The target is a transcriptional regulatory protein from Alphaproteobacteria.

Target sequence: MNVYYMPGHLIRRLNQMSTQVFSHHVQVAGYDLTPVQFAAMDAVRANPGLDQAGIAALIAYDRATIGGVIDRLEQKGLVTRSISKRDRRAREVALSDMGHKVYQDVLPTIVRVQGEILEGLTDDEQKQFLRLAEKALRSASNSYSKT

Starting minibinder sequence: SENEREISFLQNDLEEVQAQLADGKRYLARLLEADKKDGGGDEEIRRDIRETIVKIPQRIFEIRFLKSLIRQLQ

Predicted starting complex, target first:
């Protein structure tokens, strides 16, 4: 069997293309953000009150990697940490005012480049691709949780 | 060409891992400073130190490996 047609290979190539498109356009637009940094900002924006462990679990990265990412974002002034009112040992992460502004400024670029990733597909094919990808991800997650 | 496309993908992966290594080193330095101030009493800080320390050599190896692959394709 030709490796080019295996799902794992195709998924790896799509991810490489997505990451490359992201980095190029975000950099050209003048933003110093990596894909994982943006993913963390989006997770924090959408889920206020999460700590580092919660963010890591949500975006499927290991805790050490997300710890470094959140630390970098804090140094950039894009996120803040505060002691949880519910658990004084937990440090909740939130976007700062600057973080919200940067997120909103960068978001149109991110949305535009998503269209570039799938521009070889018709509108109907793009909708179907996303639908099938979500279905596949749901099935895989359930299968591994049974072990 | 196929090599040029693969090199471009590998270069992007390399940049990502390099950023993660830089972030990890910075985070480790801050964790070690926090651990010193706390007198070693915060188990969450100590756990993060252990996990971050393990990641650093893994990232260094990944960088060397990616650079080797790029060189082979050039």
């Amino acid at each position: 069997m030709n490796v080019y047609y295996m799902p794992g290979h195709l998924i790896r190539r799509l991810n490489q293309m997505s990451t490359q498109v992201f980095s190029h356009h975000v950099q050209v637009a003048g933003y110093d953000l990596t894909p994982v940094q943006f993913a963390a900002m989006d997770a924090v924006r959408a889920n206020p009150g999460l700590d580092q462990a919660g963010i890591a679990a949500l975006i499927a990265y290991d805790r050490a990697t997300i710890g470094g990412v959140i630390d970098r974002l804090e140094q950039k002034g894009l996120v803040t940490r505060s002691i949880s009112k519910r658990d004084r040992r937990a440090r909740e992460v939130a976007l700062s005012d600057m973080g919200h502004k940067v997120y909103q400024d960068v978001l149109p670029t991110i949305v535009r480049v998503q269209g570039e990733i799938l521009e070889g597909l018709t509108d109907d094919e793009q909708k179907q691709f996303l639908r099938l990808a979500e279905k596949a991800l749901r099935s895989a997650s359930n299968s591994y949780s049974k072990t | 060409s196929e090599n040029e496309r693969e090199i471009s993908f590998l270069q992007n992966d390399l940049e990502e891992v390099q950023a993660q290594l830089a972030d990890g080193k910075r985070y480790l330095a801050r964790l070690l400073e926090a651990d010193k101030k706390d007198g070693g009493g915060d188990e969450e800080i100590r756990r993060d130190i252990r996990e971050t320390i393990v990641k650093i050599p893994q990232r260094i190896f990944e960088i060397r490996f990616l650079k080797s692959l790029i060189r082979q394709l050039q």

All structures and outcomes here are computed predictions, plausible but unconfirmed by measurement.

The binder's R5 lies near the like-charged target R13, while its R30 forms a salt bridge with target D71. Is the R5H/R30E variant predicted to be a stronger or weaker binder than the starting design?

A far weaker one, with no reliable placement on the target. Putting glutamate opposite target D71 probably turns attraction into repulsion, though R5H may contribute.

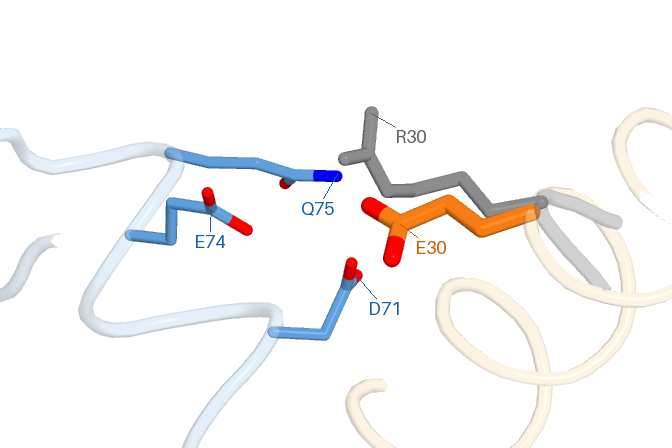
R30E overlaid on the earlier pose near target D71, E74 and Q75, with the old side chain gray, the new orange and target residues blue. Each close-up shows one of several predicted models, with close polar atoms joined by dashes; only those that persist from model to model count as bonds in the text.

Binder E6 forms salt bridges with target R12 and R13, and binder D23 rests against target G68 and R72. Does E6S/D23Q reduce predicted affinity?

Yes, it seems to fall sharply, and no clear binding arrangement emerges. Removing two acids beside target arginines may cost too much attraction.

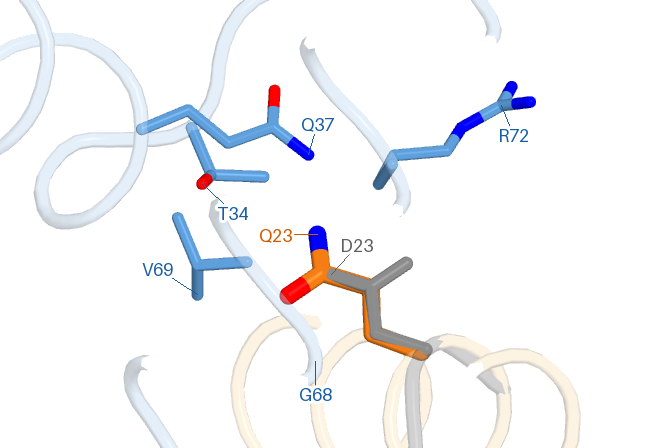
D23Q overlaid on the earlier pose near target T34, Q37, G68 and R72.

E6Q/D23Y replaces those same binder acids. Would you expect this variant to bind more tightly or more loosely than the starting design?

Much more loosely, by prediction, and its position is uncertain. The same charges disappear, and tyrosine may crowd the surface around target G68, but neither mutation is tested alone.

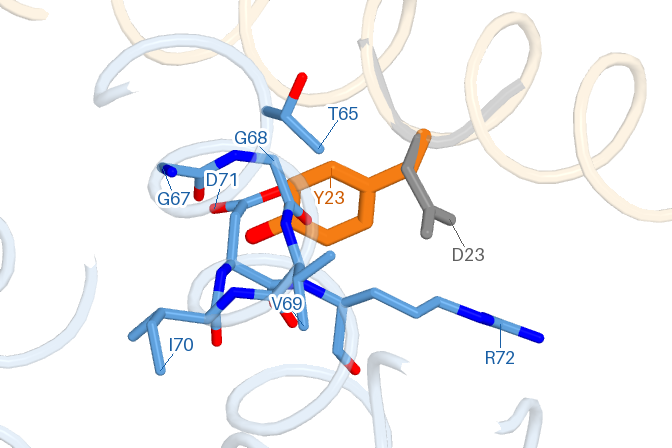
D23Y overlaid on the earlier pose near target G68, D71 and R72.

Besides binder E6's salt bridges, binder E44 pairs with target R63, and binder E51 grazes target R63 and A64. Does E6S/E44Y/E51D outperform the starting design in modelled binding?

No, it underperforms badly and cannot be placed with confidence. Losing two acids and shortening another plausibly weakens attraction to both arginine sites.

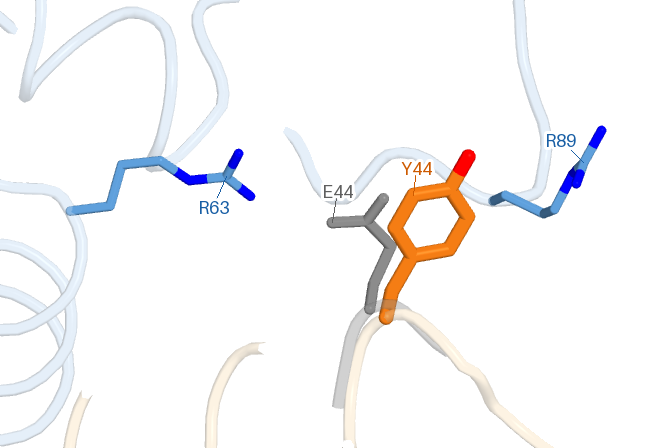
E44Y overlaid on the earlier pose near target R63 and R89.

Binder F9 lies against target R13, Q16, M17 and Q20, while binder R26 hydrogen-bonds to target Q75 near the positive target R72. Which better describes F9L/R26K: a stronger predicted binder than the starting design, or a weaker one?

Neither; it fares about equally and is not kept. Leucine retains all that packing except against target R13, while lysine loses the hydrogen bond and remains near target R72. The effects may be small or may cancel.

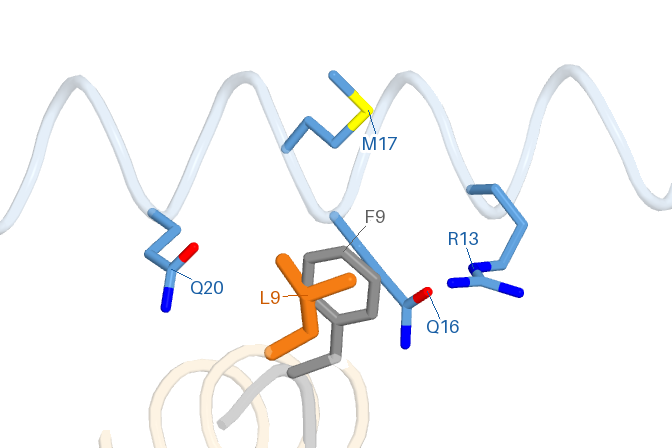
F9L with target R13, Q16, M17 and Q20.

Binder Y27 hydrogen-bonds to target Q52 and covers target G67, G68 and D71; binder R47 sits near the like-charged target R63. Does Y27F/R47W reduce computed affinity?

Yes, it seems to drop steeply, leaving no dependable bound structure. Phenylalanine lacks tyrosine's hydrogen-bonding hydroxyl, and tryptophan may be too bulky; either could be responsible.

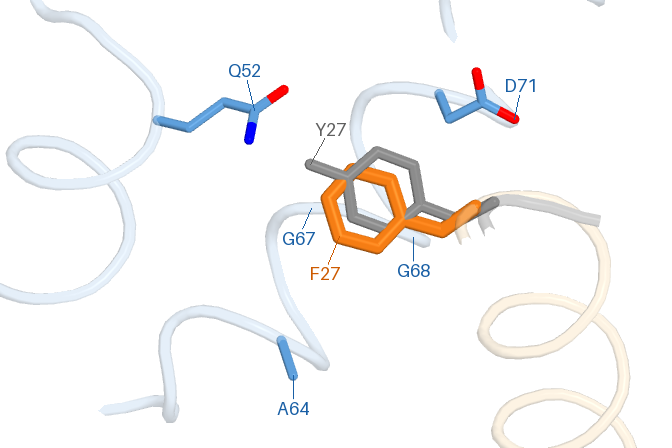
Y27F overlaid on the earlier pose near target Q52, G67, G68 and D71.

Binder F9 contacts the patch around target M17, and binder T52 just brushes target A64. Is F9L/T52A expected to bind more tightly or more loosely than the starting design?

More tightly, making it the best design so far. Leucine meets target Q16, M17 and Q20, alanine still brushes target A64, and binder Y27 now packs against that residue too. The smaller alanine may let the helices settle closer, although its effect is not isolated.

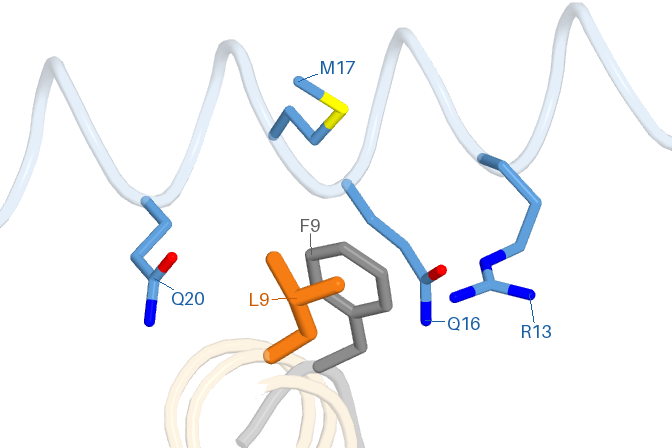
F9L with target R13, Q16, M17 and Q20.

Binder E51 and K55 now form salt bridges with target R63 and D62 respectively, and binder R59 hydrogen-bonds to target T65. Does E51G/K55R/R59L outperform the best design so far in predicted binding?

No, it underperforms. Binder R55 keeps its bridge and reaches target A64 and T65, but glycine loses its bridge, leucine makes no steady contact, and binder Y27 leaves target A64. Those losses, plus glycine's tendency to loosen helices, probably outweigh the gains.

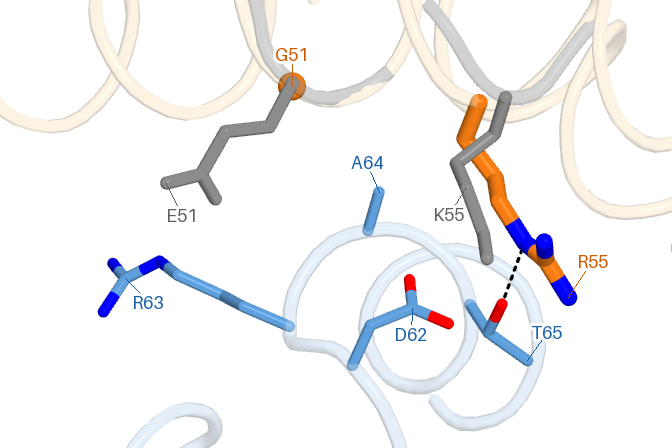
K55R and E51G with target D62, R63, A64 and T65.

L69, on the binder's second helix, has no lasting target contact. Is L69E modelled as a stronger or weaker binder than the best design so far?

A far weaker one, without a trustworthy placement. The contacts do not explain this; perhaps glutamate disturbs the binder's own packing in this particular sequence.

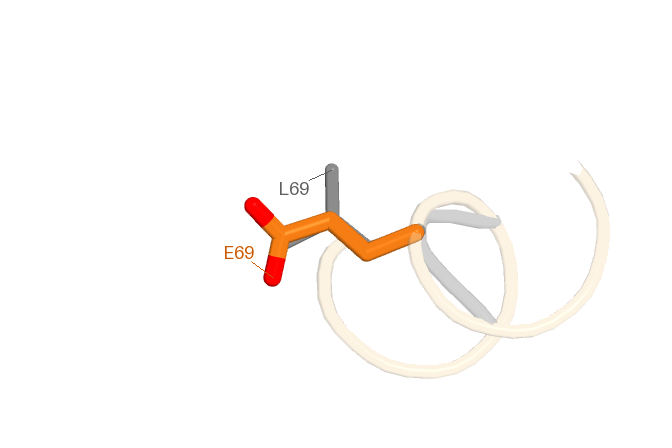
L69E overlaid on the earlier pose, with no target residue close enough to draw.

Binder E15 has no steady target partner, binder R30 bridges to target D71 near target R81, and binder R59 bonds to target T65. Does E15M/R30K/R59F reduce predicted affinity?

No, it seems steady, and the variant is set aside. Methionine stays unengaged, lysine keeps the bridge while avoiding target R81, and both phenylalanine and binder Q20 lean on target T65. Binder D13 and Y27 lose packing against target Q16 and A64 respectively, so gains and losses may balance.

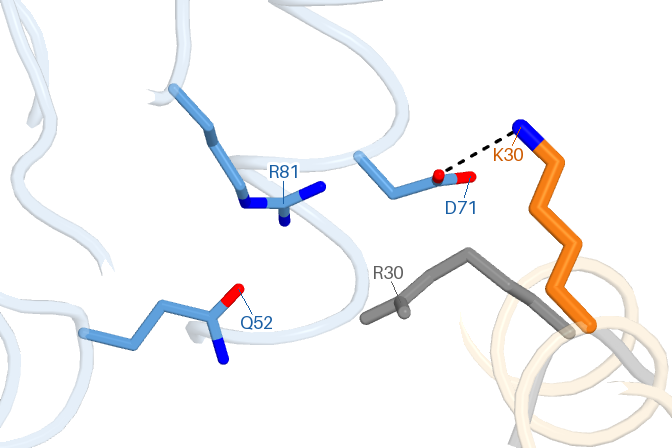
R30K with target Q52, D71 and R81.

Binder L10 grazes target Q16, to which binder D13 hydrogen-bonds. Would you expect L10K/D13P to bind more tightly or more loosely than the best design so far?

Far more loosely, the prediction says, with no convincing complex. Proline cannot donate a backbone hydrogen bond and likely disrupts the first helix, while lysine may upset its packing.

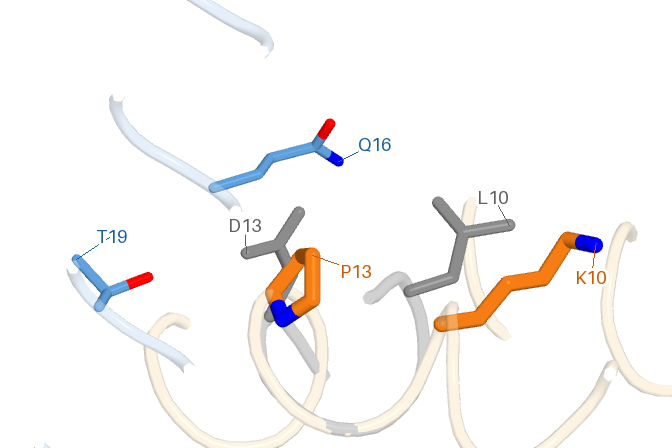
D13P and L10K overlaid on the earlier pose near target Q16 and T19.

Binder D13 both bonds to and packs against target Q16, whereas binder A22 makes no regular target contact. Does D13E/A22E outperform the best design so far in computed binding?

Yes, and both mutations carry forward. Binder E13 keeps the hydrogen bond without the packing, binder E22 stays free, and binder E16 gains packing against target T19. The longer side chain at position 13 may let the helix sit more favorably, though either mutation could matter.

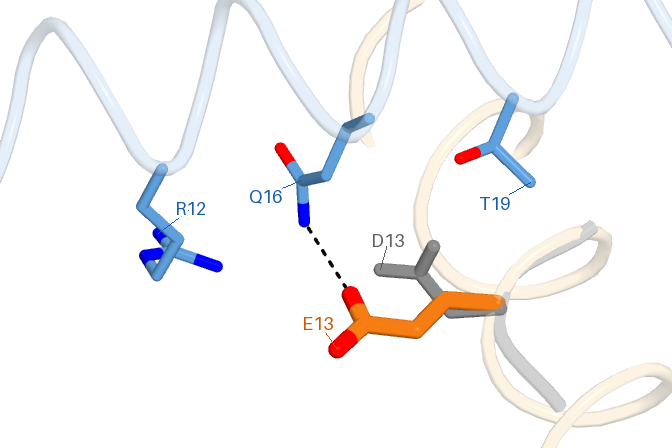
D13E with target R12, Q16 and T19.

Binder L9 nestles against target Q16, M17 and Q20, and binder R26 still bonds to target Q75. Is L9F/R26K a stronger or weaker predicted binder than the best design so far?

A weaker one. Phenylalanine keeps only target M17 and Q20, lysine disengages, and binder E16 loses its packing against target T19. Together with the earlier variants, this suggests that leucine suits position 9 and that lysine at 26 carries a cost.

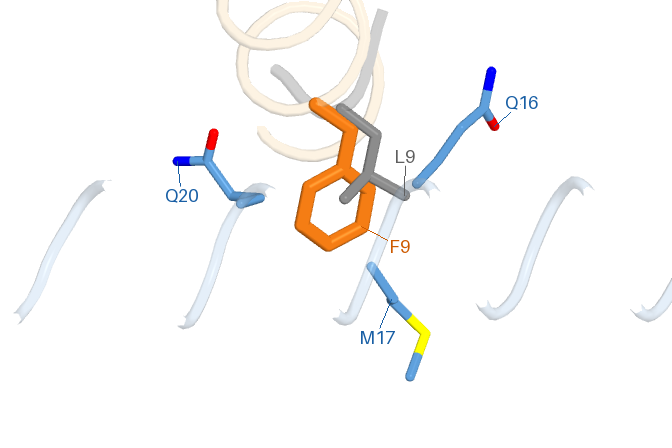
L9F with target Q16, M17 and Q20.

R59, on the binder's second helix, hydrogen-bonds to target T65. Does R59Y reduce modelled affinity?

No, it seems to increase, and this lone mutation is kept. Tyrosine also hydrogen-bonds to target T65, so the contacts hardly explain the gain. A stiffer, uncharged side chain may make that bond at less cost.

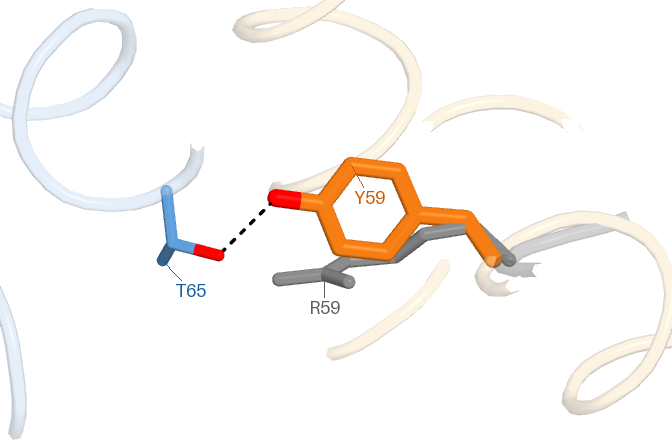
R59Y with target T65.

Binder G24 has no steady target contact, and binder R26 bonds to target Q75 beside the like-charged target R72. Is G24V/R26Q predicted to bind more tightly or more loosely than the best design so far?

More tightly, and both mutations stay. Valine lightly touches target A64, T65 and G68, glutamine hydrogen-bonds to target R72, and binder Q20 gains contact with target V36. Relieving repulsion and replacing a flexible glycine within a helix could each help.

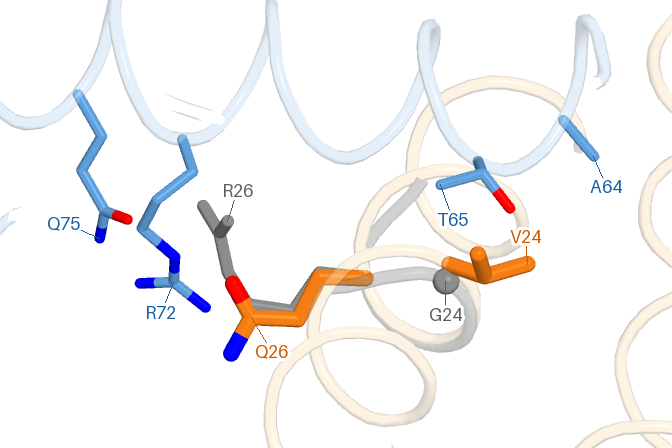
R26Q and G24V with target A64, T65, R72 and Q75.

Binder E6 now bridges to target R13. Binder E16 hydrogen-bonds to target T19 and S23 and touches target P35, while binder L69 has no steady target partner. Does E6L/E16L/L69E outperform the best design so far in predicted binding?

Yes, and all three are kept. Binder L6 lies along target R13, binder L16 packs against target T19, T34 and P35, and binder E69 forms a salt bridge with target R12. Binder N12 also gains a hydrogen bond to target S23, and binder E13 packs against target Q16.

Leucine plausibly suits the threonine methyl groups and proline ring, while the new bridge may replace the one lost. L69E alone fares very poorly in an earlier design, so its effect may depend on the surrounding sequence.

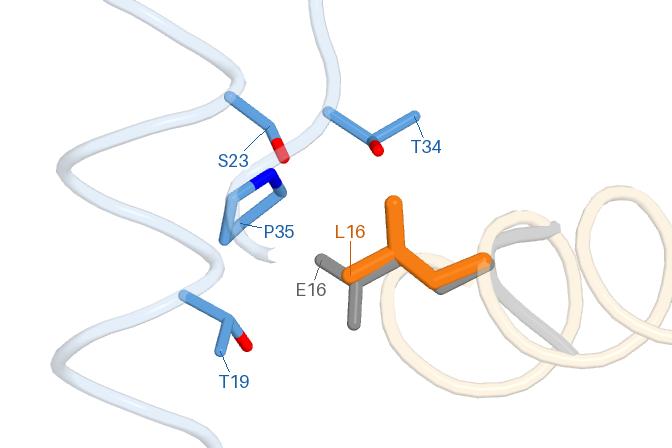
E16L with target T19, S23, T34 and P35.

This variant is the best overall, with a confidently modelled interface and far better predicted binding than the start. It carries E6L/F9L/D13E/E16L/A22E/G24V/R26Q/T52A/R59Y/L69E.

Final sequence: SENERLISLLQNELELVQAQLEDVKQYLARLLEADKKDGGGDEEIRRDIREAIVKIPQYIFEIRFLKSEIRQLQ

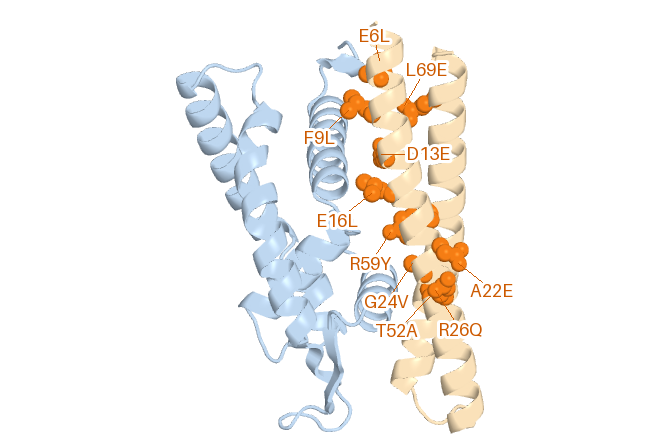
The final complex, with the target pale blue, the binder pale orange and side chains that differ from the start as orange spheres.

Along the binder's first helix, the predictions favor leucines at 6, 9 and 16, against target R13, M17 and P35 respectively. Between them, polar side chains at 8, 12 and 13 hydrogen-bond to target Q20, T19, S23 and Q16. Farther along, they favor an acid at 23 and a neutral amide at 26 for target R72, tyrosine at 27 over the target's glycines, and a positive charge at 30 for target D71.

On the second helix, they favor acids at 48 and 51 for target R63, a base at 55 for target D62, and tyrosine at 59 for target T65, the only gain traced to a single mutation. An acid at 69 suits target R12, but appears in an improved design only alongside other changes. The predictions argue against proline or added glycine within the helices, an acid facing target D71, and removing acids near the target's arginines without supplying replacement contacts.